# Mutational analysis of a nanobody against a bacterial NifU C-terminal domain protein

The starting design was a 125-residue nanobody modelled against a largely helical face of its target, the bacterial NIF system FeS cluster assembly NifU C-terminal domain-containing protein. All structures and effects described here were predicted by computation, and none was tested in the laboratory.

Target sequence: MREKVVNALNRVRPYLQNDGGDIDLIEITDDMTVKVKLTGACHGCPYAMQTLRAGVEQAIIQEVPEIRHVISA

Starting nanobody sequence: QVQLQESGGGLVQAGGSLRLSCAASGRTFSTAAMGWFRKAPGKEREFVAAIISRDGTIYYADSVKGRFAFSRDNAKNTVYLQMNSLKPEDTAVYYCVALVLARDSDGEPVLKKYWGQGTQVTVSS

All three of the binder's complementarity-determining regions (CDRs) met the target. In CDR1, Ser30 and the backbone of Thr31 hydrogen-bonded to target Gln58. In CDR2, Ile52 and Tyr59 lay along the target between Tyr47 and Ala54, and Arg54 formed a salt bridge with target Glu57. CDR3 covered target Arg11, Val12 and Tyr15 and a second helical stretch from Gly55 to Glu63, with salt bridges from binder Arg103 to target Glu63 and from binder Asp104 to target Arg11. Each mutant was built from and compared with the baseline, the best design up to that point.

(1) Mutating glutamate 108 to tyrosine and lysine 112 to glycine, both in CDR3, was predicted to strengthen binding. Tyr108 rested against target Arg11 as the glutamate had, offering an aromatic face in place of a negative charge. Lys112 had made no lasting contact, and Gly112 only grazed target Tyr15. This mutant alone could not separate the two effects, and both mutations entered the baseline.

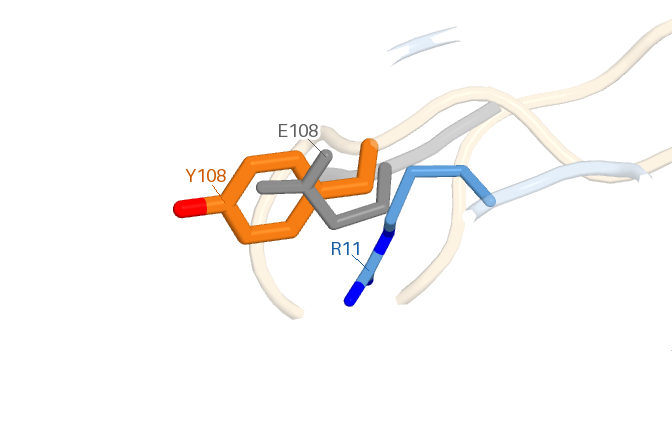
Glutamate 108 to tyrosine beside target Arg11, with the old side chain in gray, the new one in orange and the target in blue. Dashes in these pictures mark polar contacts in a single prediction; the discussion ignores those that don't recur across predictions.

(2) With serine 30 to aspartate in CDR1 and tyrosine 108 to asparagine in CDR3, predicted binding was weaker. Position 30 now hydrogen-bonded to target Gln58 through its backbone, while Asn108 stayed against target Arg11 and added a hydrogen bond to it. The missing ring or the new charge might have been responsible; neither mutation was kept.

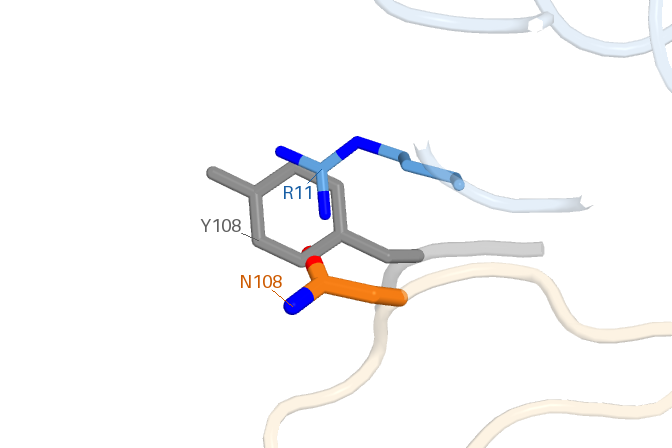
Tyrosine 108 to asparagine beside target Arg11.

(3) Changing glycine 112 to leucine in CDR3 was expected to reduce affinity. Both residues made only glancing contact with target Tyr15, so the contacts did not explain the loss. Glycine, which was retained, may allow a loop shape less accessible to larger residues.

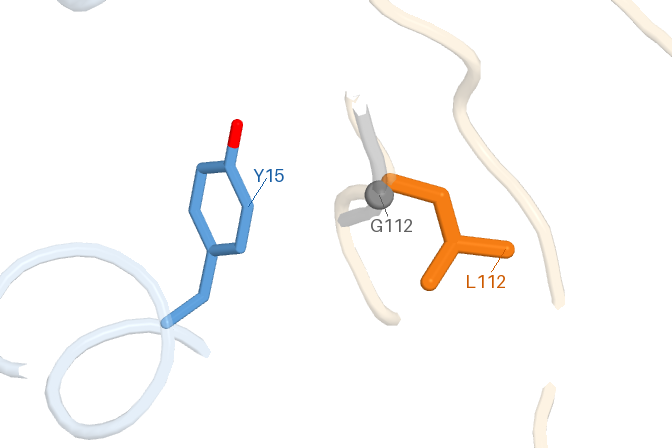
Glycine 112 to leucine near target Tyr15.

(4) The CDR3 pair leucine 101 to tryptophan and leucine 111 to tyrosine was predicted to weaken binding greatly. Leu101 had lain against target Gln58, Ala59 and Gln62, and Leu111 against target Val12, Tyr15 and Gly55. The mutant could not be placed reliably on the target and was discarded. One or both rings were perhaps too bulky for sites so close to the helices.

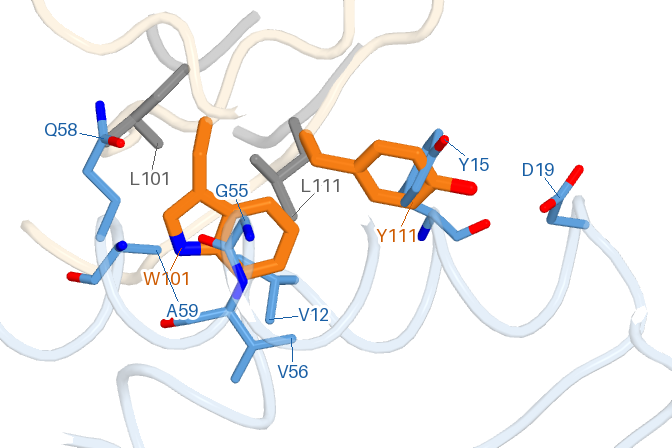
Leucine 101 to tryptophan and leucine 111 to tyrosine, overlaid on the baseline pose near target Val12, Tyr15, Gly55, Gln58 and Ala59.

(5) Mutating arginine 54 to valine in CDR2 was expected to reduce affinity sharply. The arginine had formed a salt bridge with target Glu57, which a short, uncharged side chain cannot do. No dependable binding arrangement emerged for the mutant, suggesting that arginine's reach or charge helped position the loop. Arg54 stayed.

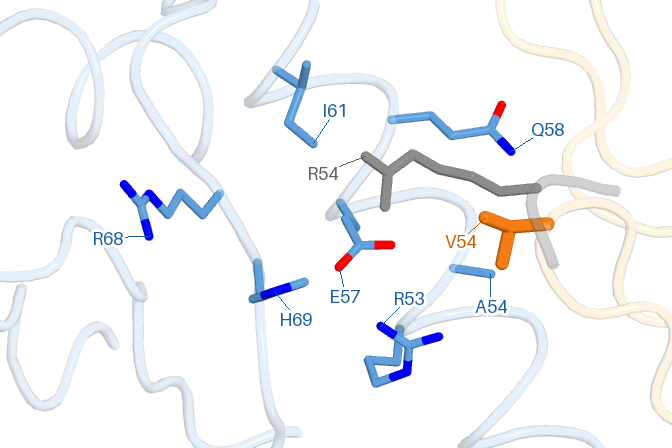
Arginine 54 to valine, with target Glu57, Gln58, Ile61 and Arg68 among the residues shown.

(6) For proline 109 to methionine in CDR3, predicted binding was weaker. The proline had touched target Arg11 and Glu63. Methionine left Arg11, lay against target Ala59, Gln62 and Glu63, and made a backbone hydrogen bond to Glu63. Elsewhere, binder Ala32 met target Gln58 and binder Arg103 left target Gln62. Proline was kept; its rigidity may have been worth more than the new contacts.

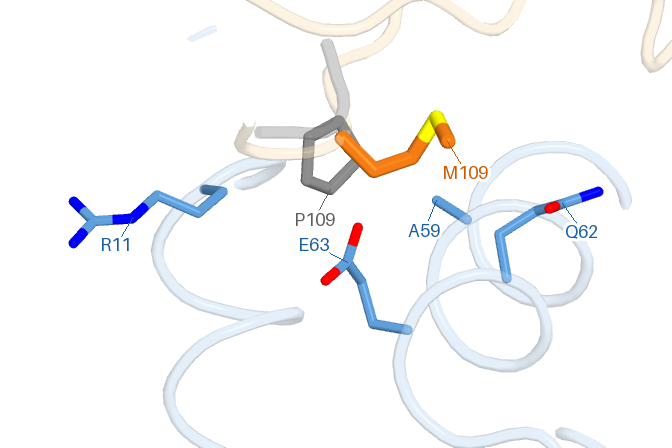
Proline 109 to methionine among target Arg11, Ala59, Gln62 and Glu63.

(7) Shortening isoleucine 52 to valine in CDR2 was predicted to weaken binding. Isoleucine had reached target Thr51 and Ala54, whereas valine reached only Ala54. Removing the methyl group probably left a gap in a close nonpolar fit, and the baseline was unchanged.

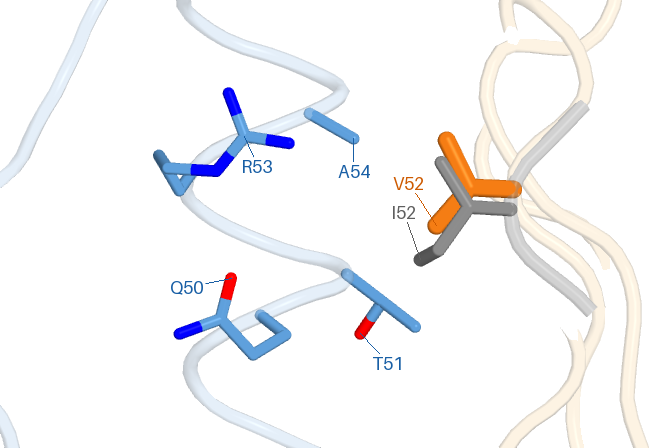
Isoleucine 52 to valine facing target Gln50, Thr51, Arg53 and Ala54.

(8) Shortening leucine 101 to valine in CDR3 was expected to enhance affinity. Valine preserved the contacts with target Gln58, Ala59 and Gln62. Binder Ser30 gained a hydrogen bond to target Gln62 and binder Pro109 reached target Ala59, although binder Arg103 lost contact with Gln62. The smaller side chain may have let the surrounding loops settle against the helix. This mutant became the baseline.

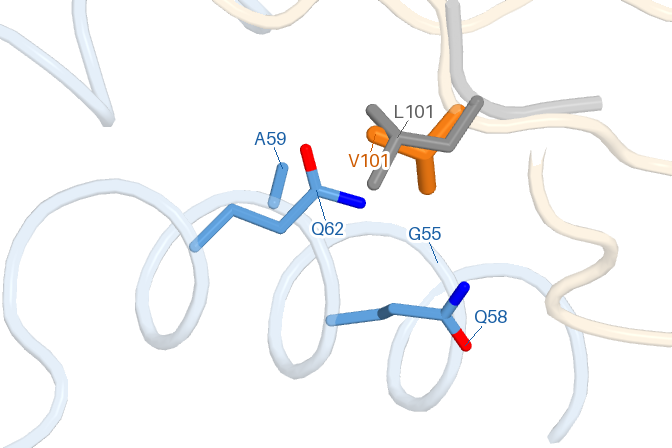
Leucine 101 to valine facing target Gly55, Gln58, Ala59 and Gln62.

(9) Changing threonine 31 to isoleucine in CDR1 left predicted binding about the same. The hydrogen bond to target Gln58 came from the binder's backbone and survived, which suggested that the threonine hydroxyl was dispensable. The baseline kept Thr31.

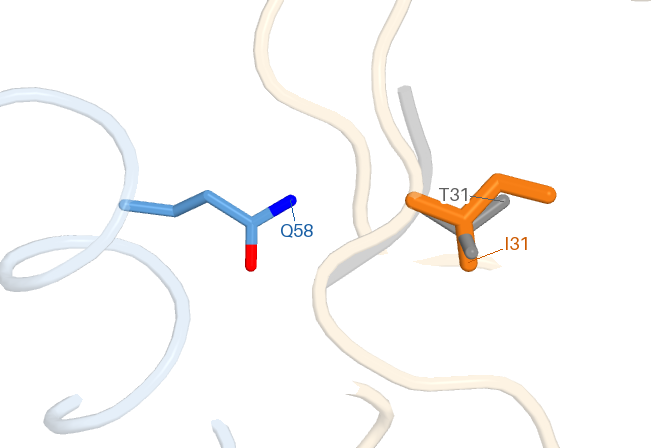
Threonine 31 to isoleucine beside target Gln58.

(10) Changing threonine 31 to glycine was predicted to weaken binding substantially. The backbone hydrogen bond to target Gln58 gave way to a marginal contact, and binder Ser30 lost its bond to target Gln62. Threonine and isoleucine both branch next to the backbone and may hold it in a bonding position that flexible glycine does not maintain. The mutation was dropped.

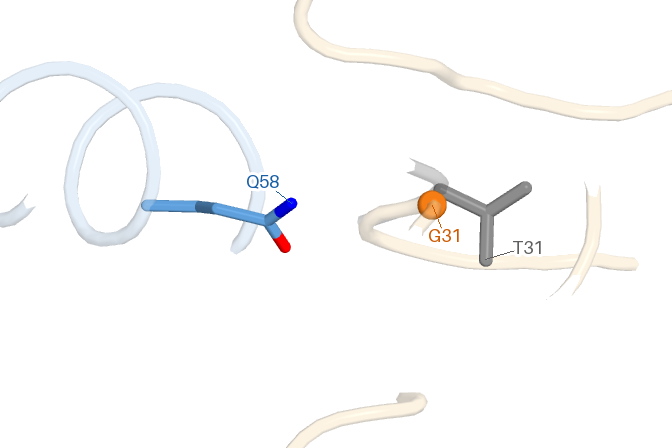
Threonine 31 to glycine beside target Gln58.

(11) The CDR2 mutation tyrosine 59 to arginine was expected to reduce affinity. The tyrosine had nestled against target Tyr47 and Gln50, whereas arginine offered only a hydrogen bond to Gln50. That bond and a new contact between binder Leu99 and target Thr51 apparently did not make up for the aromatic surface. Tyr59 remained.

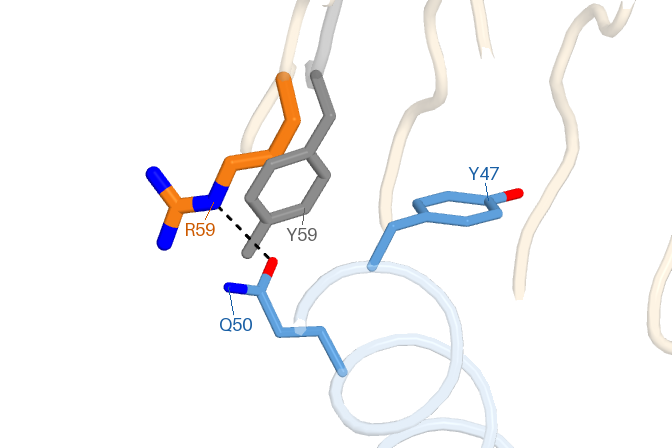
Tyrosine 59 to arginine next to target Tyr47 and Gln50.

(12) With arginine 103 to glutamate in CDR3, predicted binding was stronger. The salt bridge to target Glu63 disappeared, and Glu103 found no stable partner. Binder Asp104 also lost its salt bridge to target Arg11, and binder Arg54 lost its close packing with target Glu57 and its hydrogen bond to the backbone of target Arg68. In exchange, binder Arg54, Pro109 and Leu111 gained contacts with target Gln58, Gln62 and Val56, respectively. The nanobody may have seated itself better along the helix, although the contacts did not clearly account for the gain. The mutation joined the baseline.

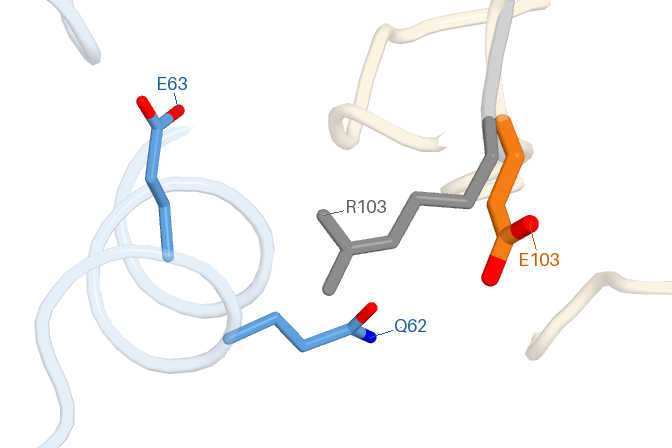
Arginine 103 to glutamate near target Gln62 and Glu63.

(13) Combining serine 30 to leucine in CDR1 with leucine 111 to valine in CDR3 made predicted binding much weaker. Val111 kept target Tyr15 but no longer reached target Val12, Gly55 or Val56. Leu30 bonded to target Gln58 through its backbone, while binder Thr31, Arg54 and Pro109 lost interactions with that helix. Binder Val101 gained target Gly55, and binder Lys113 formed a salt bridge with target Asp19. An underfilled hydrophobic site around position 111 was a plausible cause, but neither mutation was examined alone. Both were discarded.

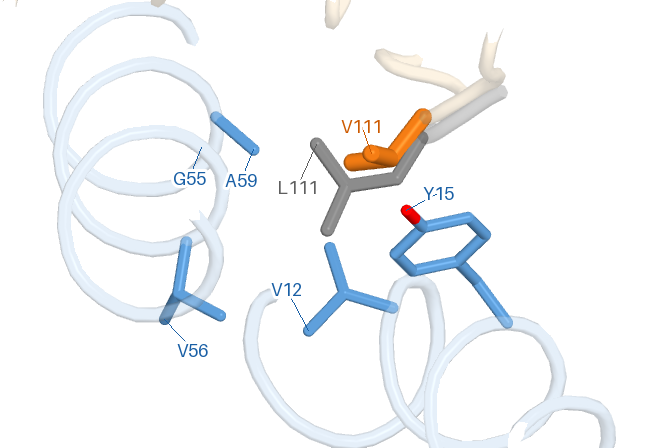
Leucine 111 to valine among target Val12, Tyr15, Gly55, Val56 and Ala59.

(14) Mutating valine 110 to phenylalanine in CDR3 was predicted to weaken binding. Either side chain merely brushed target Arg11, but in the mutant binder Arg54 lost target Gln58 and binder Pro109 lost target Ala59. The ring may have disturbed the loop without adding useful contact, and it was not adopted.

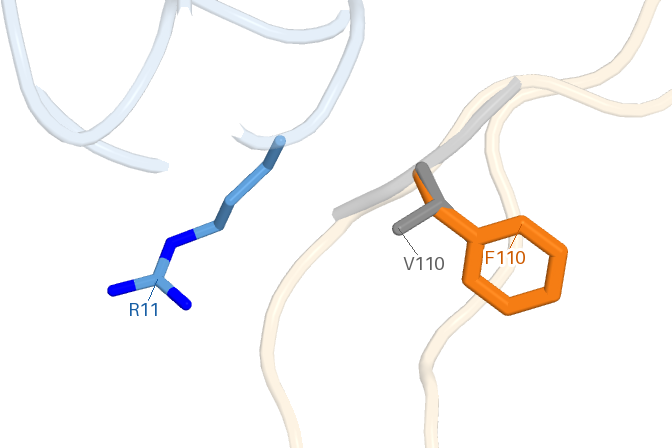
Valine 110 to phenylalanine near target Arg11.

(15) Returning tyrosine 108 to glutamate was expected to reduce affinity greatly. In this baseline the tyrosine lay against both Arg11 and Glu63 of the target. Glutamate still touched Arg11 but brought its negative charge close to Glu63, where repulsion was likely. This single reversal supported a contribution from Tyr108 itself, at least in this background, and the tyrosine stayed.

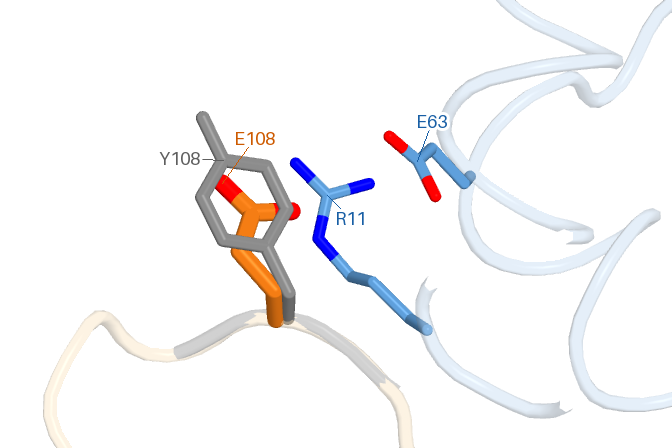
Tyrosine 108 to glutamate with target Arg11 and Glu63.

(16) After mutation of serine 30 to glycine in CDR1, predicted binding was essentially unchanged. The hydrogen bond to target Gln58 was lost, as were the contacts of binder Arg54 with Gln58 and binder Pro109 with target Ala59, while binder Phe29 met target Gln62. The serine's bond therefore seemed minor or replaceable. The baseline kept Ser30.

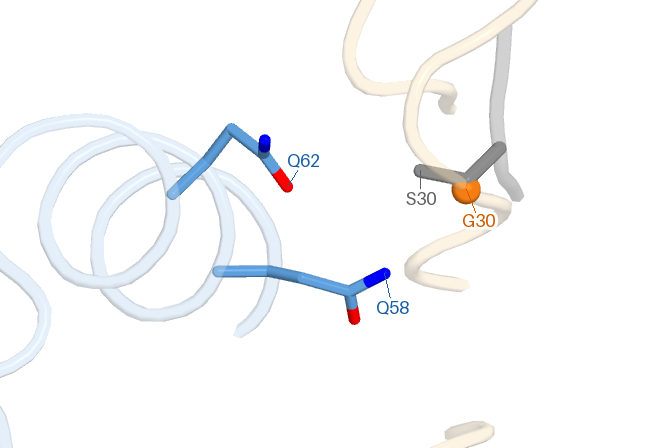
Serine 30 to glycine near target Gln58 and Gln62.

(17) Changing valine 101 to threonine in CDR3 was expected to leave affinity about level. Threonine, similar in shape, kept the contacts with target Gln58 and Ala59, touched target Gln62 and hydrogen-bonded to both glutamines. Binder Ser30 switched to a backbone bond with Gln58, and binder Arg54 lost contact with that residue. The new bonds may only have repaid the cost of removing a hydroxyl from water. Valine was retained.

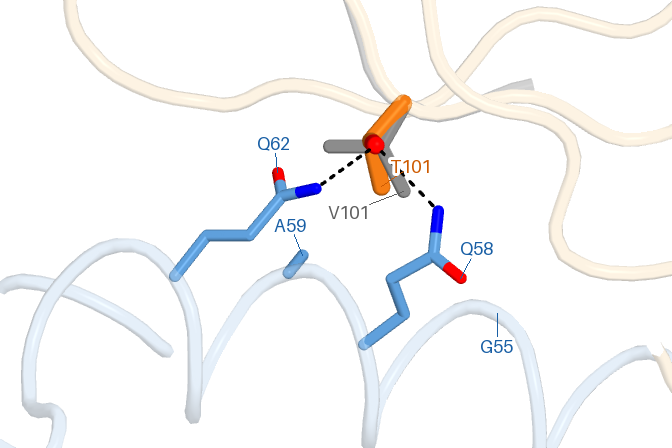
Valine 101 to threonine facing target Gly55, Gln58, Ala59 and Gln62.

The best design overall was mutant 12, which carried leucine 101 to valine, arginine 103 to glutamate, glutamate 108 to tyrosine and lysine 112 to glycine, all in CDR3. Its predicted binding was much stronger than that of the starting design, and its interface was modelled with moderate confidence.

Final nanobody sequence: QVQLQESGGGLVQAGGSLRLSCAASGRTFSTAAMGWFRKAPGKEREFVAAIISRDGTIYYADSVKGRFAFSRDNAKNTVYLQMNSLKPEDTAVYYCVALVVAEDSDGYPVLGKYWGQGTQVTVSS

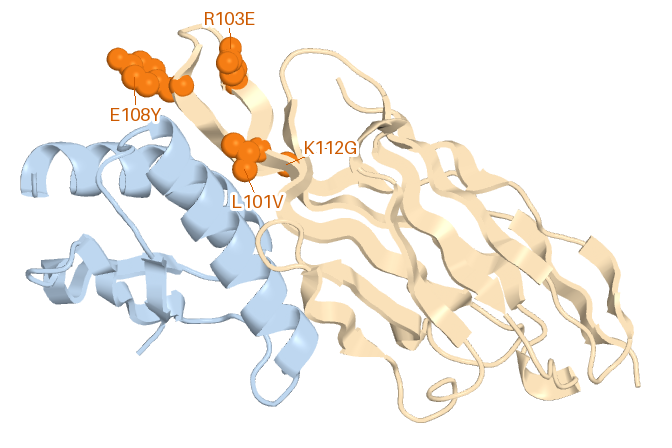
The final complex, with the target in pale blue, the binder in pale orange and the side chains that differ from the start as orange spheres.

Against this target, the predictions favored a close fit to the helices over simply adding polar bonds. In CDR3, they favored a compact valine or threonine at 101 against target Gln58 and Ala59, tyrosine at 108 across target Arg11 and Glu63, proline at 109, glycine over leucine at 112, and glutamate over arginine at 103. Leucine appeared to suit position 111, by target Val12, Tyr15 and Val56, though that evidence came only from double mutants. In CDR2, they favored isoleucine at 52 against target Thr51 and Ala54, a long, positive arginine at 54 for target Glu57, and an aromatic tyrosine at 59 against target Tyr47. CDR1 tolerated glycine at 30 but fared best with a branched threonine or isoleucine at 31. The predictions argued against a negative charge at 108, glycine at 31, shorter side chains at 52 or 54, and aromatic bulk at 110 or at 101 and 111 together.